The target is the Hca operon transcriptional activator from Rhodobacterales.

Target sequence: MDVRFVRTLLAAIDGGSLAAAARGQAITPAAAAQRVGALEAQLRVPLLVRDGRRMAPTPECEVLLADLRQMVALEGGLSGRLAQDRLSGTLRLGAISTALGDYGAKLVQHLGAEAPDVALSLMPGSSAQLYEQFEAGHLDAALLVEPPFPLPKTMQFDLLEQQAIGWVRQPAAAADLPLLLYSRTAWGGVTCWEALAAHVGRAQVLCEMDAVEILAQMVADGLGQAVLPRWGGLRRHHPMLTFSPISGAVRQVGVLTWRRAHSSPLMQLLFAALTRGRGAYSISGLT

Starting minibinder: MKTYEFEIDGKKFTVELEKNKLKIIGDKSVKNKEAYEKSLEVLKKFGLPPHLYPNLADQIAAIFLVKRNATISVDEKGNITIKFS

A model of the two together, with the target as the first chain:
Amino acid sequence: MDVRFVRTLLAAIDGGSLAAAARGQAITPAAAAQRVGALEAQLRVPLLVRDGRRMAPTPECEVLLADLRQMVALEGGLSGRLAQDRLSGTLRLGAISTALGDYGAKLVQHLGAEAPDVALSLMPGSSAQLYEQFEAGHLDAALLVEPPFPLPKTMQFDLLEQQAIGWVRQPAAAADLPLLLYSRTAWGGVTCWEALAAHVGRAQVLCEMDAVEILAQMVADGLGQAVLPRWGGLRRHHPMLTFSPISGAVRQVGVLTWRRAHSSPLMQLLFAALTRGRGAYSISGLT
Amino acid sequence: MKTYEFEIDGKKFTVELEKNKLKIIGDKSVKNKEAYEKSLEVLKKFGLPPHLYPNLADQIAAIFLVKRNATISVDEKGNITIKFS
Repeated sequence: MDVRFVRTLLAAIDGGSLAAAARGQAITPAAAAQRVGALEAQLRVPLLVRDGRRMAPTPECEVLLADLRQMVALEGGLSGRLAQDRLSGTLRLGAISTALGDYGAKLVQHLGAEAPDVALSLMPGSSAQLYEQFEAGHLDAALLVEPPFPLPKTMQFDLLEQQAIGWVRQPAAAADLPLLLYSRTAWGGVTCWEALAAHVGRAQVLCEMDAVEILAQMVADGLGQAVLPRWGGLRRHHPMLTFSPISGAVRQVGVLTWRRAHSSPLMQLLFAALTRGRGAYSISGLT
Repeated sequence: MKTYEFEIDGKKFTVELEKNKLKIIGDKSVKNKEAYEKSLEVLKKFGLPPHLYPNLADQIAAIFLVKRNATISVDEKGNITIKFS
């Protein structure tokens, strides 16, 4: 299987056309089509289909996407390994905004010190959006809330922390301030709503959003009160806000990865950065 | 392209700003406290309110602490790429 042809296939999917792939790789559209056709012949399945005005992966291609993206990523890093201690390539990381705040700086410091030839690509998003991007093969890993469904056996979720859930208020705030809701459609927001619903009386809901940091800022501005997870940014950016935990309510944040990717140099680098100064959950058990 | 020069803990830094790129050049191994304060100033000059983008401020501050030059790119979807040099 020719990795150059896999790159052409992935570029056509990401750009929505063979012409876009051809432009990005300085080849003709006919050559791009021949590359994809060679892969289809080798695998004996169709890989691209026209979906309206765009090229899209077939169901067969979707099964393979994560593997194909990993092949390209591994090939792109080989020359860095021959430079001995110089790991290279791109680490594609999705993160919910609270995890980006808690872990992003640690990762930047670790990469700059230990693997400066690795580029860091950060995609912010909701846990659901990041899961979709990861499943589609656009990410090497995602920092997100624990998925509320059983994972495919090809995926692994490693817990980084459990965050207490509780009331976030200004000191001496009136008990009847409006509620600021962490969205009930967000994976972490459902847990906060369930904790809140046992205590909801007559307070009005002012807004609902999937933006924990913005909600905390609105509490700090005196606009209301919220039930939120206790992420590191709460204390770091809002030291004056009070936090009153709700018994038994937690948000679980961790790392979503491909199970077979744990031995890759990029994933070892990621896990080292995320677990600095503590042991890695189940990660060392996979060696 | 706009260019800003400043010092953190006696170490010289240059920041080059374009539409979607921020390049950081200078001495490294500075103290964390001053690095964060300067990251907030850089965000203001980049045209991003620091109180709405604290995660980016933390990441810029981390670059000031590292013995490497770096480029930060932000695309139209808000994705961030950090590349050391």

Every structure and binding effect described here is a computer prediction, with nothing measured in the lab.

## Mutant 1: I82->V

Binder I82 forms a backbone hydrogen bond with target L120 and rests against it. What does the shorter valine do?

Result: Predicted affinity falls, so the starting design remains the template. V82 keeps the backbone bond but packs against target V108 instead of L120, suggesting that isoleucine's extra carbon improves the fit.

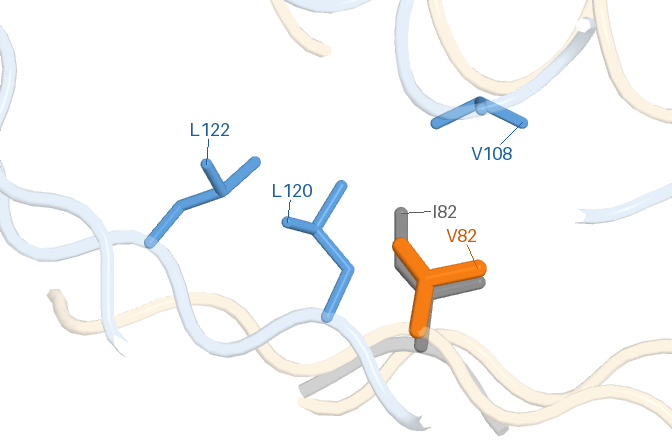
I82->V beside target V108, L120 and L122, with the old side chain gray, the new one orange and target residues blue. In every panel, a dashed line is a polar contact in that particular model; the description keeps to bonds found in a majority of the models.

## Mutant 2: T81->N

On the same binder strand, T81 only grazes target L120 and S121. How does asparagine compare?

Result: Predicted binding is stronger, and this mutant becomes the template. N81 hydrogen bonds to target S121, probably because its amide reaches farther than threonine's hydroxyl. Binder D58 also gains a hydrogen bond to target H237.

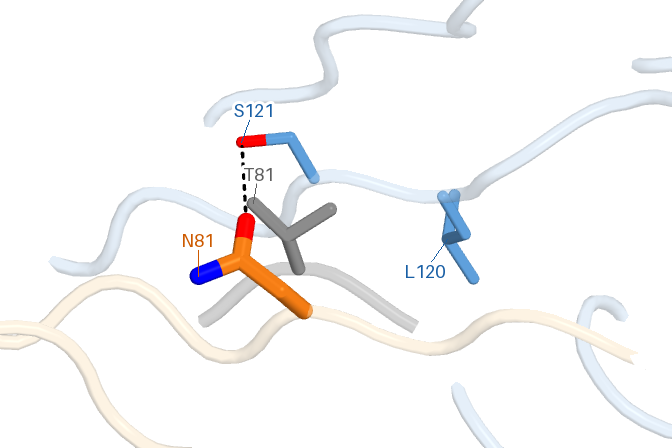
T81->N with target L120 and S121.

## Mutant 3: Y36->L/I82->W

Y36, in the binder's first helix, leans on target H237, while binder I82 meets target L120. What happens with leucine and tryptophan in their places?

Result: Computed binding goes down sharply, and the template stays. No reliable bound structure emerges. Tryptophan may crowd the paired strands, but either mutation could be responsible.

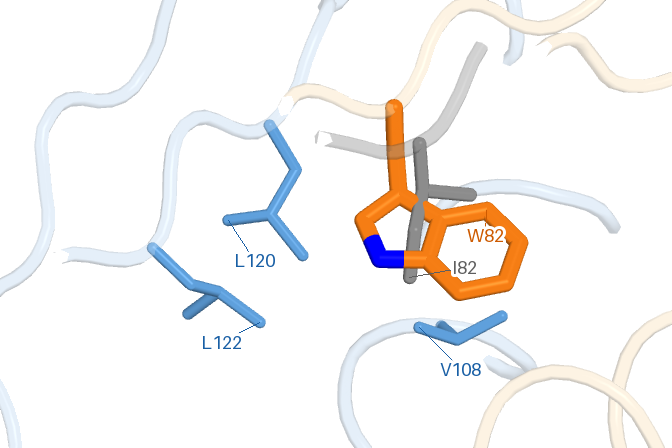
I82->W with target V108, L120 and L122.

## Mutant 4: Q59->S

From the binder's second helix, Q59 hydrogen bonds to the backbone of target L100 and touches G104 and L122. What if it shrinks to serine?

Result: Predicted affinity falls steeply, so the template keeps Q59. S59 only brushes target L122, and binder N55 and D58 each lose a hydrogen bond. Serine seems too short to span the gap.

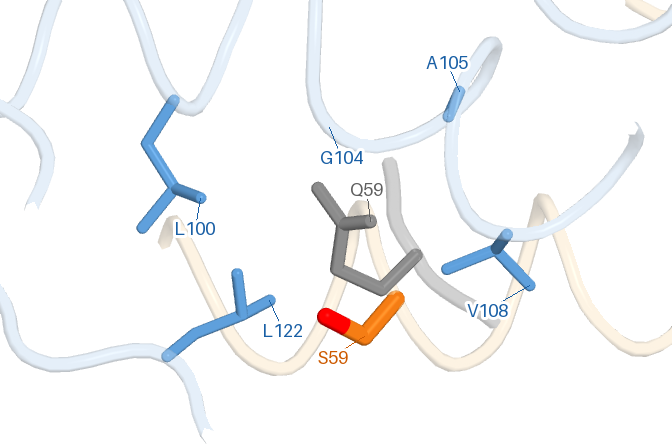
Q59->S with target L100, G104, V108 and L122.

## Mutant 5: A62->V/F84->W

A62, on the binder's second helix, sits against target A105 and V108. F84, on its last strand, contacts target V108, L111, G112 and P116. What does enlarging both do?

Result: The pair is predicted to weaken binding greatly and is dropped. The binder cannot be placed with confidence. One or both sites may lack room for a larger side chain.

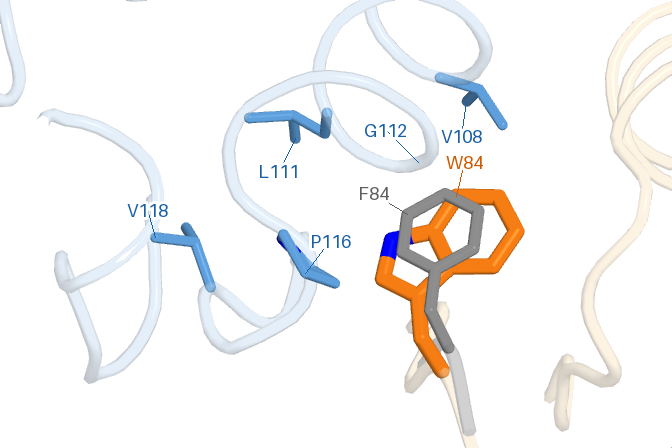
F84->W with target V108, L111, G112 and P116.

## Mutant 6: A57->W

Binder A57 lies in the second helix and makes no consistent target contact. How does tryptophan fare here?

Result: Predicted binding is much weaker, leaving the template unchanged. There is no dependable complex to explain why, though the large ring might disturb the binder's own packing.

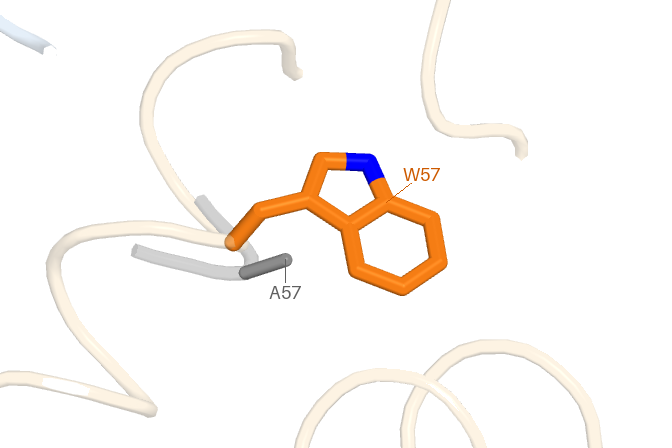
A57->W, with the mutant overlaid on the template's pose.

## Mutant 7: I80->L

Binder I80 pairs its backbone with target L122 and also packs against it. Does moving the side chain's branch point matter?

Result: Predicted affinity is about the same, and the template retains I80. L80 preserves both interactions, while gains and losses elsewhere may cancel. Backbone pairing plausibly tolerates such similar side chains.

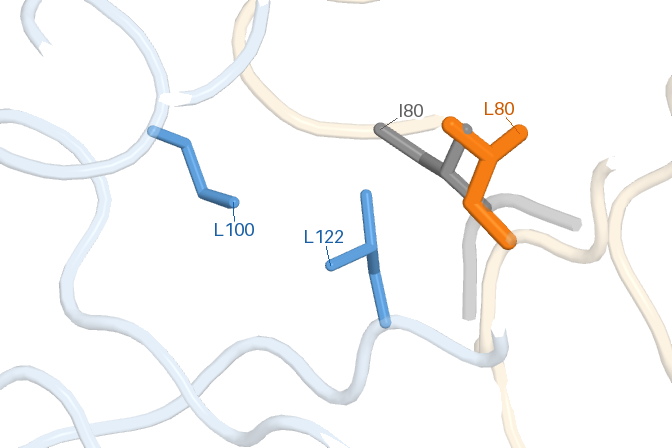
I80->L with target L100 and L122.

## Mutant 8: Y36->I/N79->W

Binder Y36 touches target H237, and N79, on the binder's last strand, touches target M123. What comes of swapping in isoleucine and tryptophan?

Result: Computed binding goes down, and neither mutation is kept. W79 spreads over target R92, S121, L122, M123 and L139, but I36 has no steady partner, and binder D58 and Q59 lose hydrogen bonds. Those losses may outweigh the added packing.

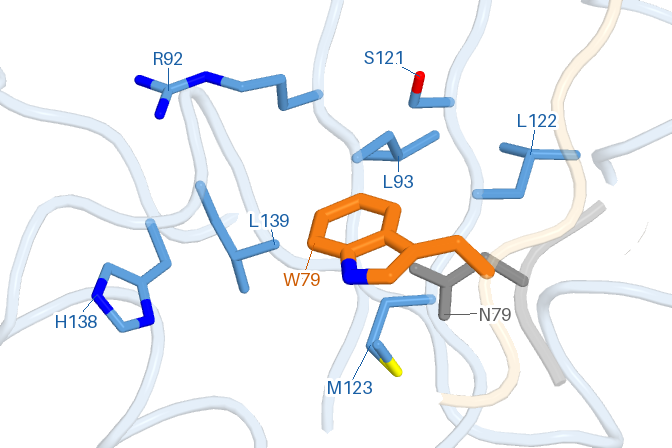
N79->W with target R92, S121, M123 and L139.

## Mutant 9: Q59->F

Binder Q59 hydrogen bonds to the target's L100 backbone and lies against its G104 and L122. What happens when a ring replaces the amide?

Result: Predicted affinity rises sharply, making this the new template. F59 nestles among target L100, G104, A105, V108 and L122. Having no side chain, G104 likely leaves room for the ring, and burying this nonpolar patch appears to more than repay the lost hydrogen bond.

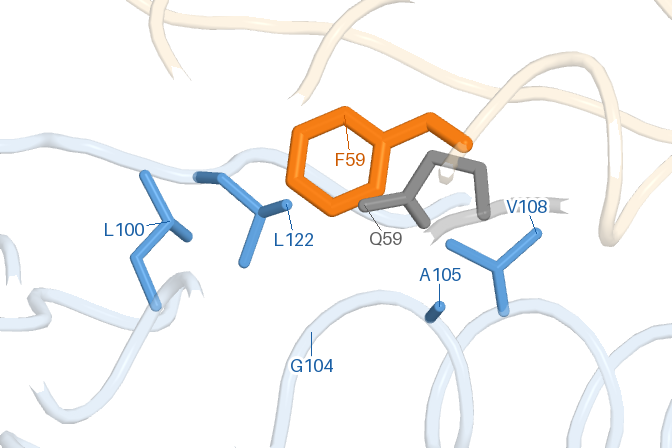
Q59->F with target L100, G104, A105, V108 and L122.

## Mutant 10: E18->D/N55->F

E18, on the binder's second strand, has no stable target contact. N55, on its second helix, skims target L100 and G101. How do aspartate and phenylalanine perform together?

Result: Predicted binding is weaker, so the template stands. F55 covers target S97, L100 and G101, but binder D58 loses target I283, and binder A61 and L65 lose target Y281. The helix may shift, though the two mutations' effects cannot be separated.

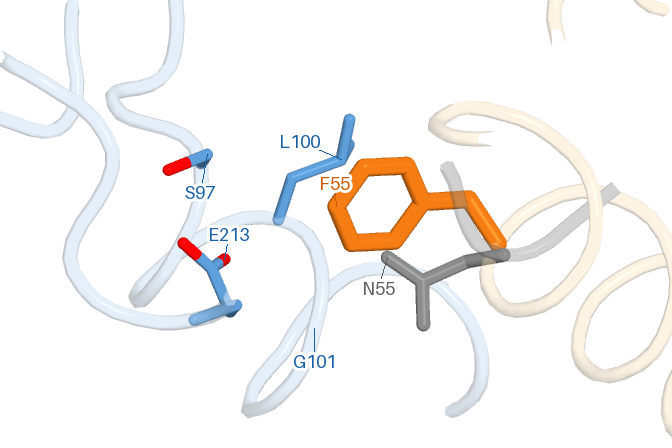
N55->F with target S97, L100, G101 and E213.

## Mutant 11: A61->K

A61, in the binder's second helix, rests on target Y281. What does a long, charged lysine do there?

Result: This mutation is predicted to weaken binding and is set aside. K61 finds no lasting contact, and binder L65 and D58 lose target Y281 and I283, respectively. Alanine's small methyl group probably suits the tyrosine better.

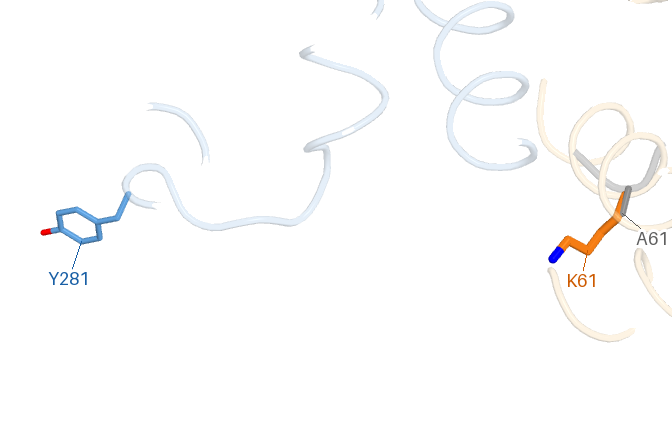
A61->K with target Y281.

## Mutant 12: F59->L

Binder F59 contacts target L100, G104, A105, V108 and L122. How does leucine, also hydrophobic, compare?

Result: Predicted affinity falls, and F59 stays in the template. L59 reaches only target G104 and L122, which suggests that the ring's size and shape matter as well as its hydrophobicity.

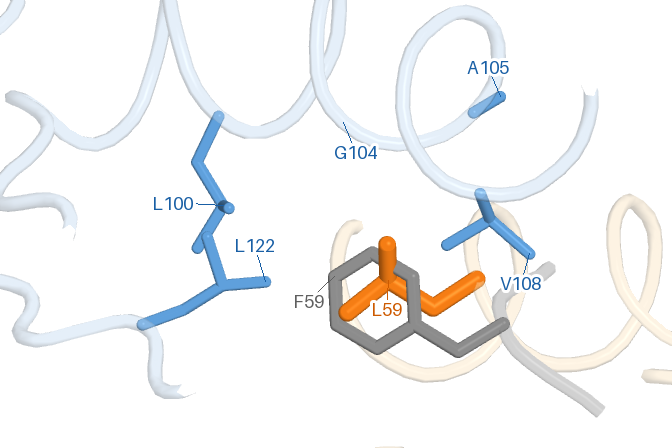
F59->L with target L100, G104, A105, V108 and L122.

## Mutant 13: P54->S/F84->L

P54, in the binder's second helix, has no regular target partner, while binder F84 lies against target V108, L111, G112 and P116. What follows from serine and leucine here?

Result: Computed binding drops a long way, and the pair is discarded. S54 hardly reaches target H237, and L84 only grazes the ring's former partners. Looser packing is a likely cause, but losing proline could also contribute.

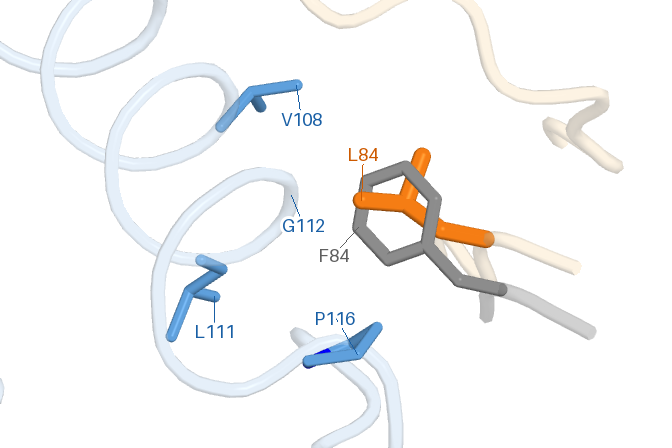
F84->L with target V108, L111, G112 and P116.

## Mutant 14: K31->F/N55->F

K31 sits in a binder loop without steady target contact, and binder N55 lightly touches target L100 and G101. What if both become phenylalanine?

Result: Predicted binding is stronger, and both mutations join the template. F55 again covers target S97, L100 and G101. F31 only brushes target L286, but binder F64 and L65 now pack against it. Since N55->F fares worse alongside E18->D, its partner mutation seems to matter, although none of these is tested alone.

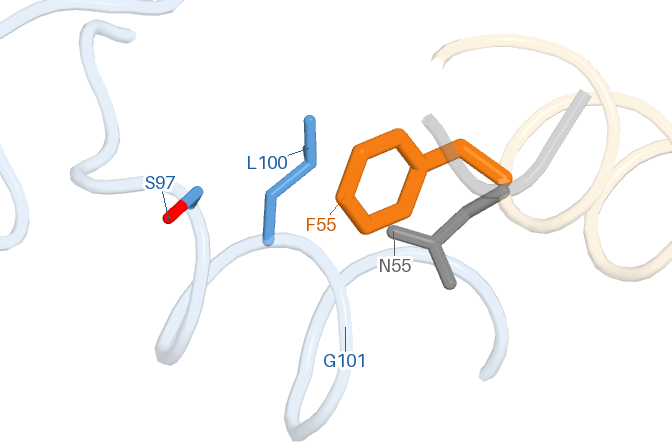
N55->F with target S97, L100 and G101.

## What this target wants

The best design carries K31->F/N55->F/Q59->F/T81->N, and its predicted binding is far stronger than the starting design's.

Final sequence: MKTYEFEIDGKKFTVELEKNKLKIIGDKSVFNKEAYEKSLEVLKKFGLPPHLYPFLADFIAAIFLVKRNATISVDEKGNINIKFS

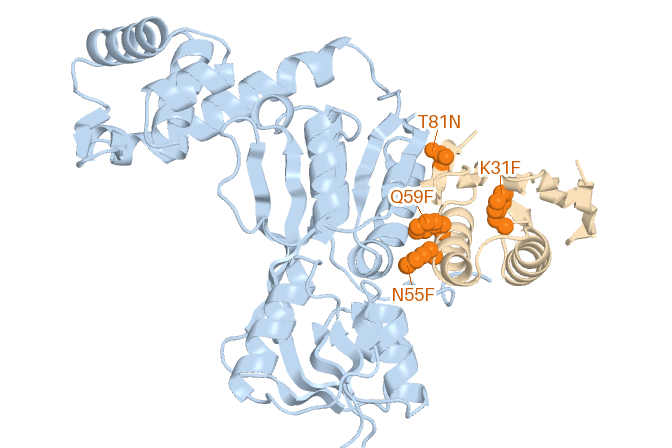
The final complex, with the target pale blue, the binder pale orange and side chains that differ from the start as orange spheres.

The predictions favor a binder that lays a largely nonpolar helix face against the target helix around G104 and V108. The clearest preference is at binder position 59, where phenylalanine outperforms glutamine, leucine and serine. Nearby, alanine is preferred to lysine at 61, while A62, L65 and V66 extend the packing. F31 and F55 are supported only as a pair.

They also favor a binder strand paired with the backbone of target L120 and L122. That strand takes isoleucine or leucine at 80, does better with asparagine at 81 to hydrogen bond with target S121, and prefers isoleucine to valine at 82. Phenylalanine is the safest choice at 84, though its replacements appear only in double mutants.

The predictions argue against shrinking binder positions 59 or 82 and against tryptophan at 57. With less certainty, they also discourage extra bulk at 62, 82 and 84 and aliphatic replacements for Y36.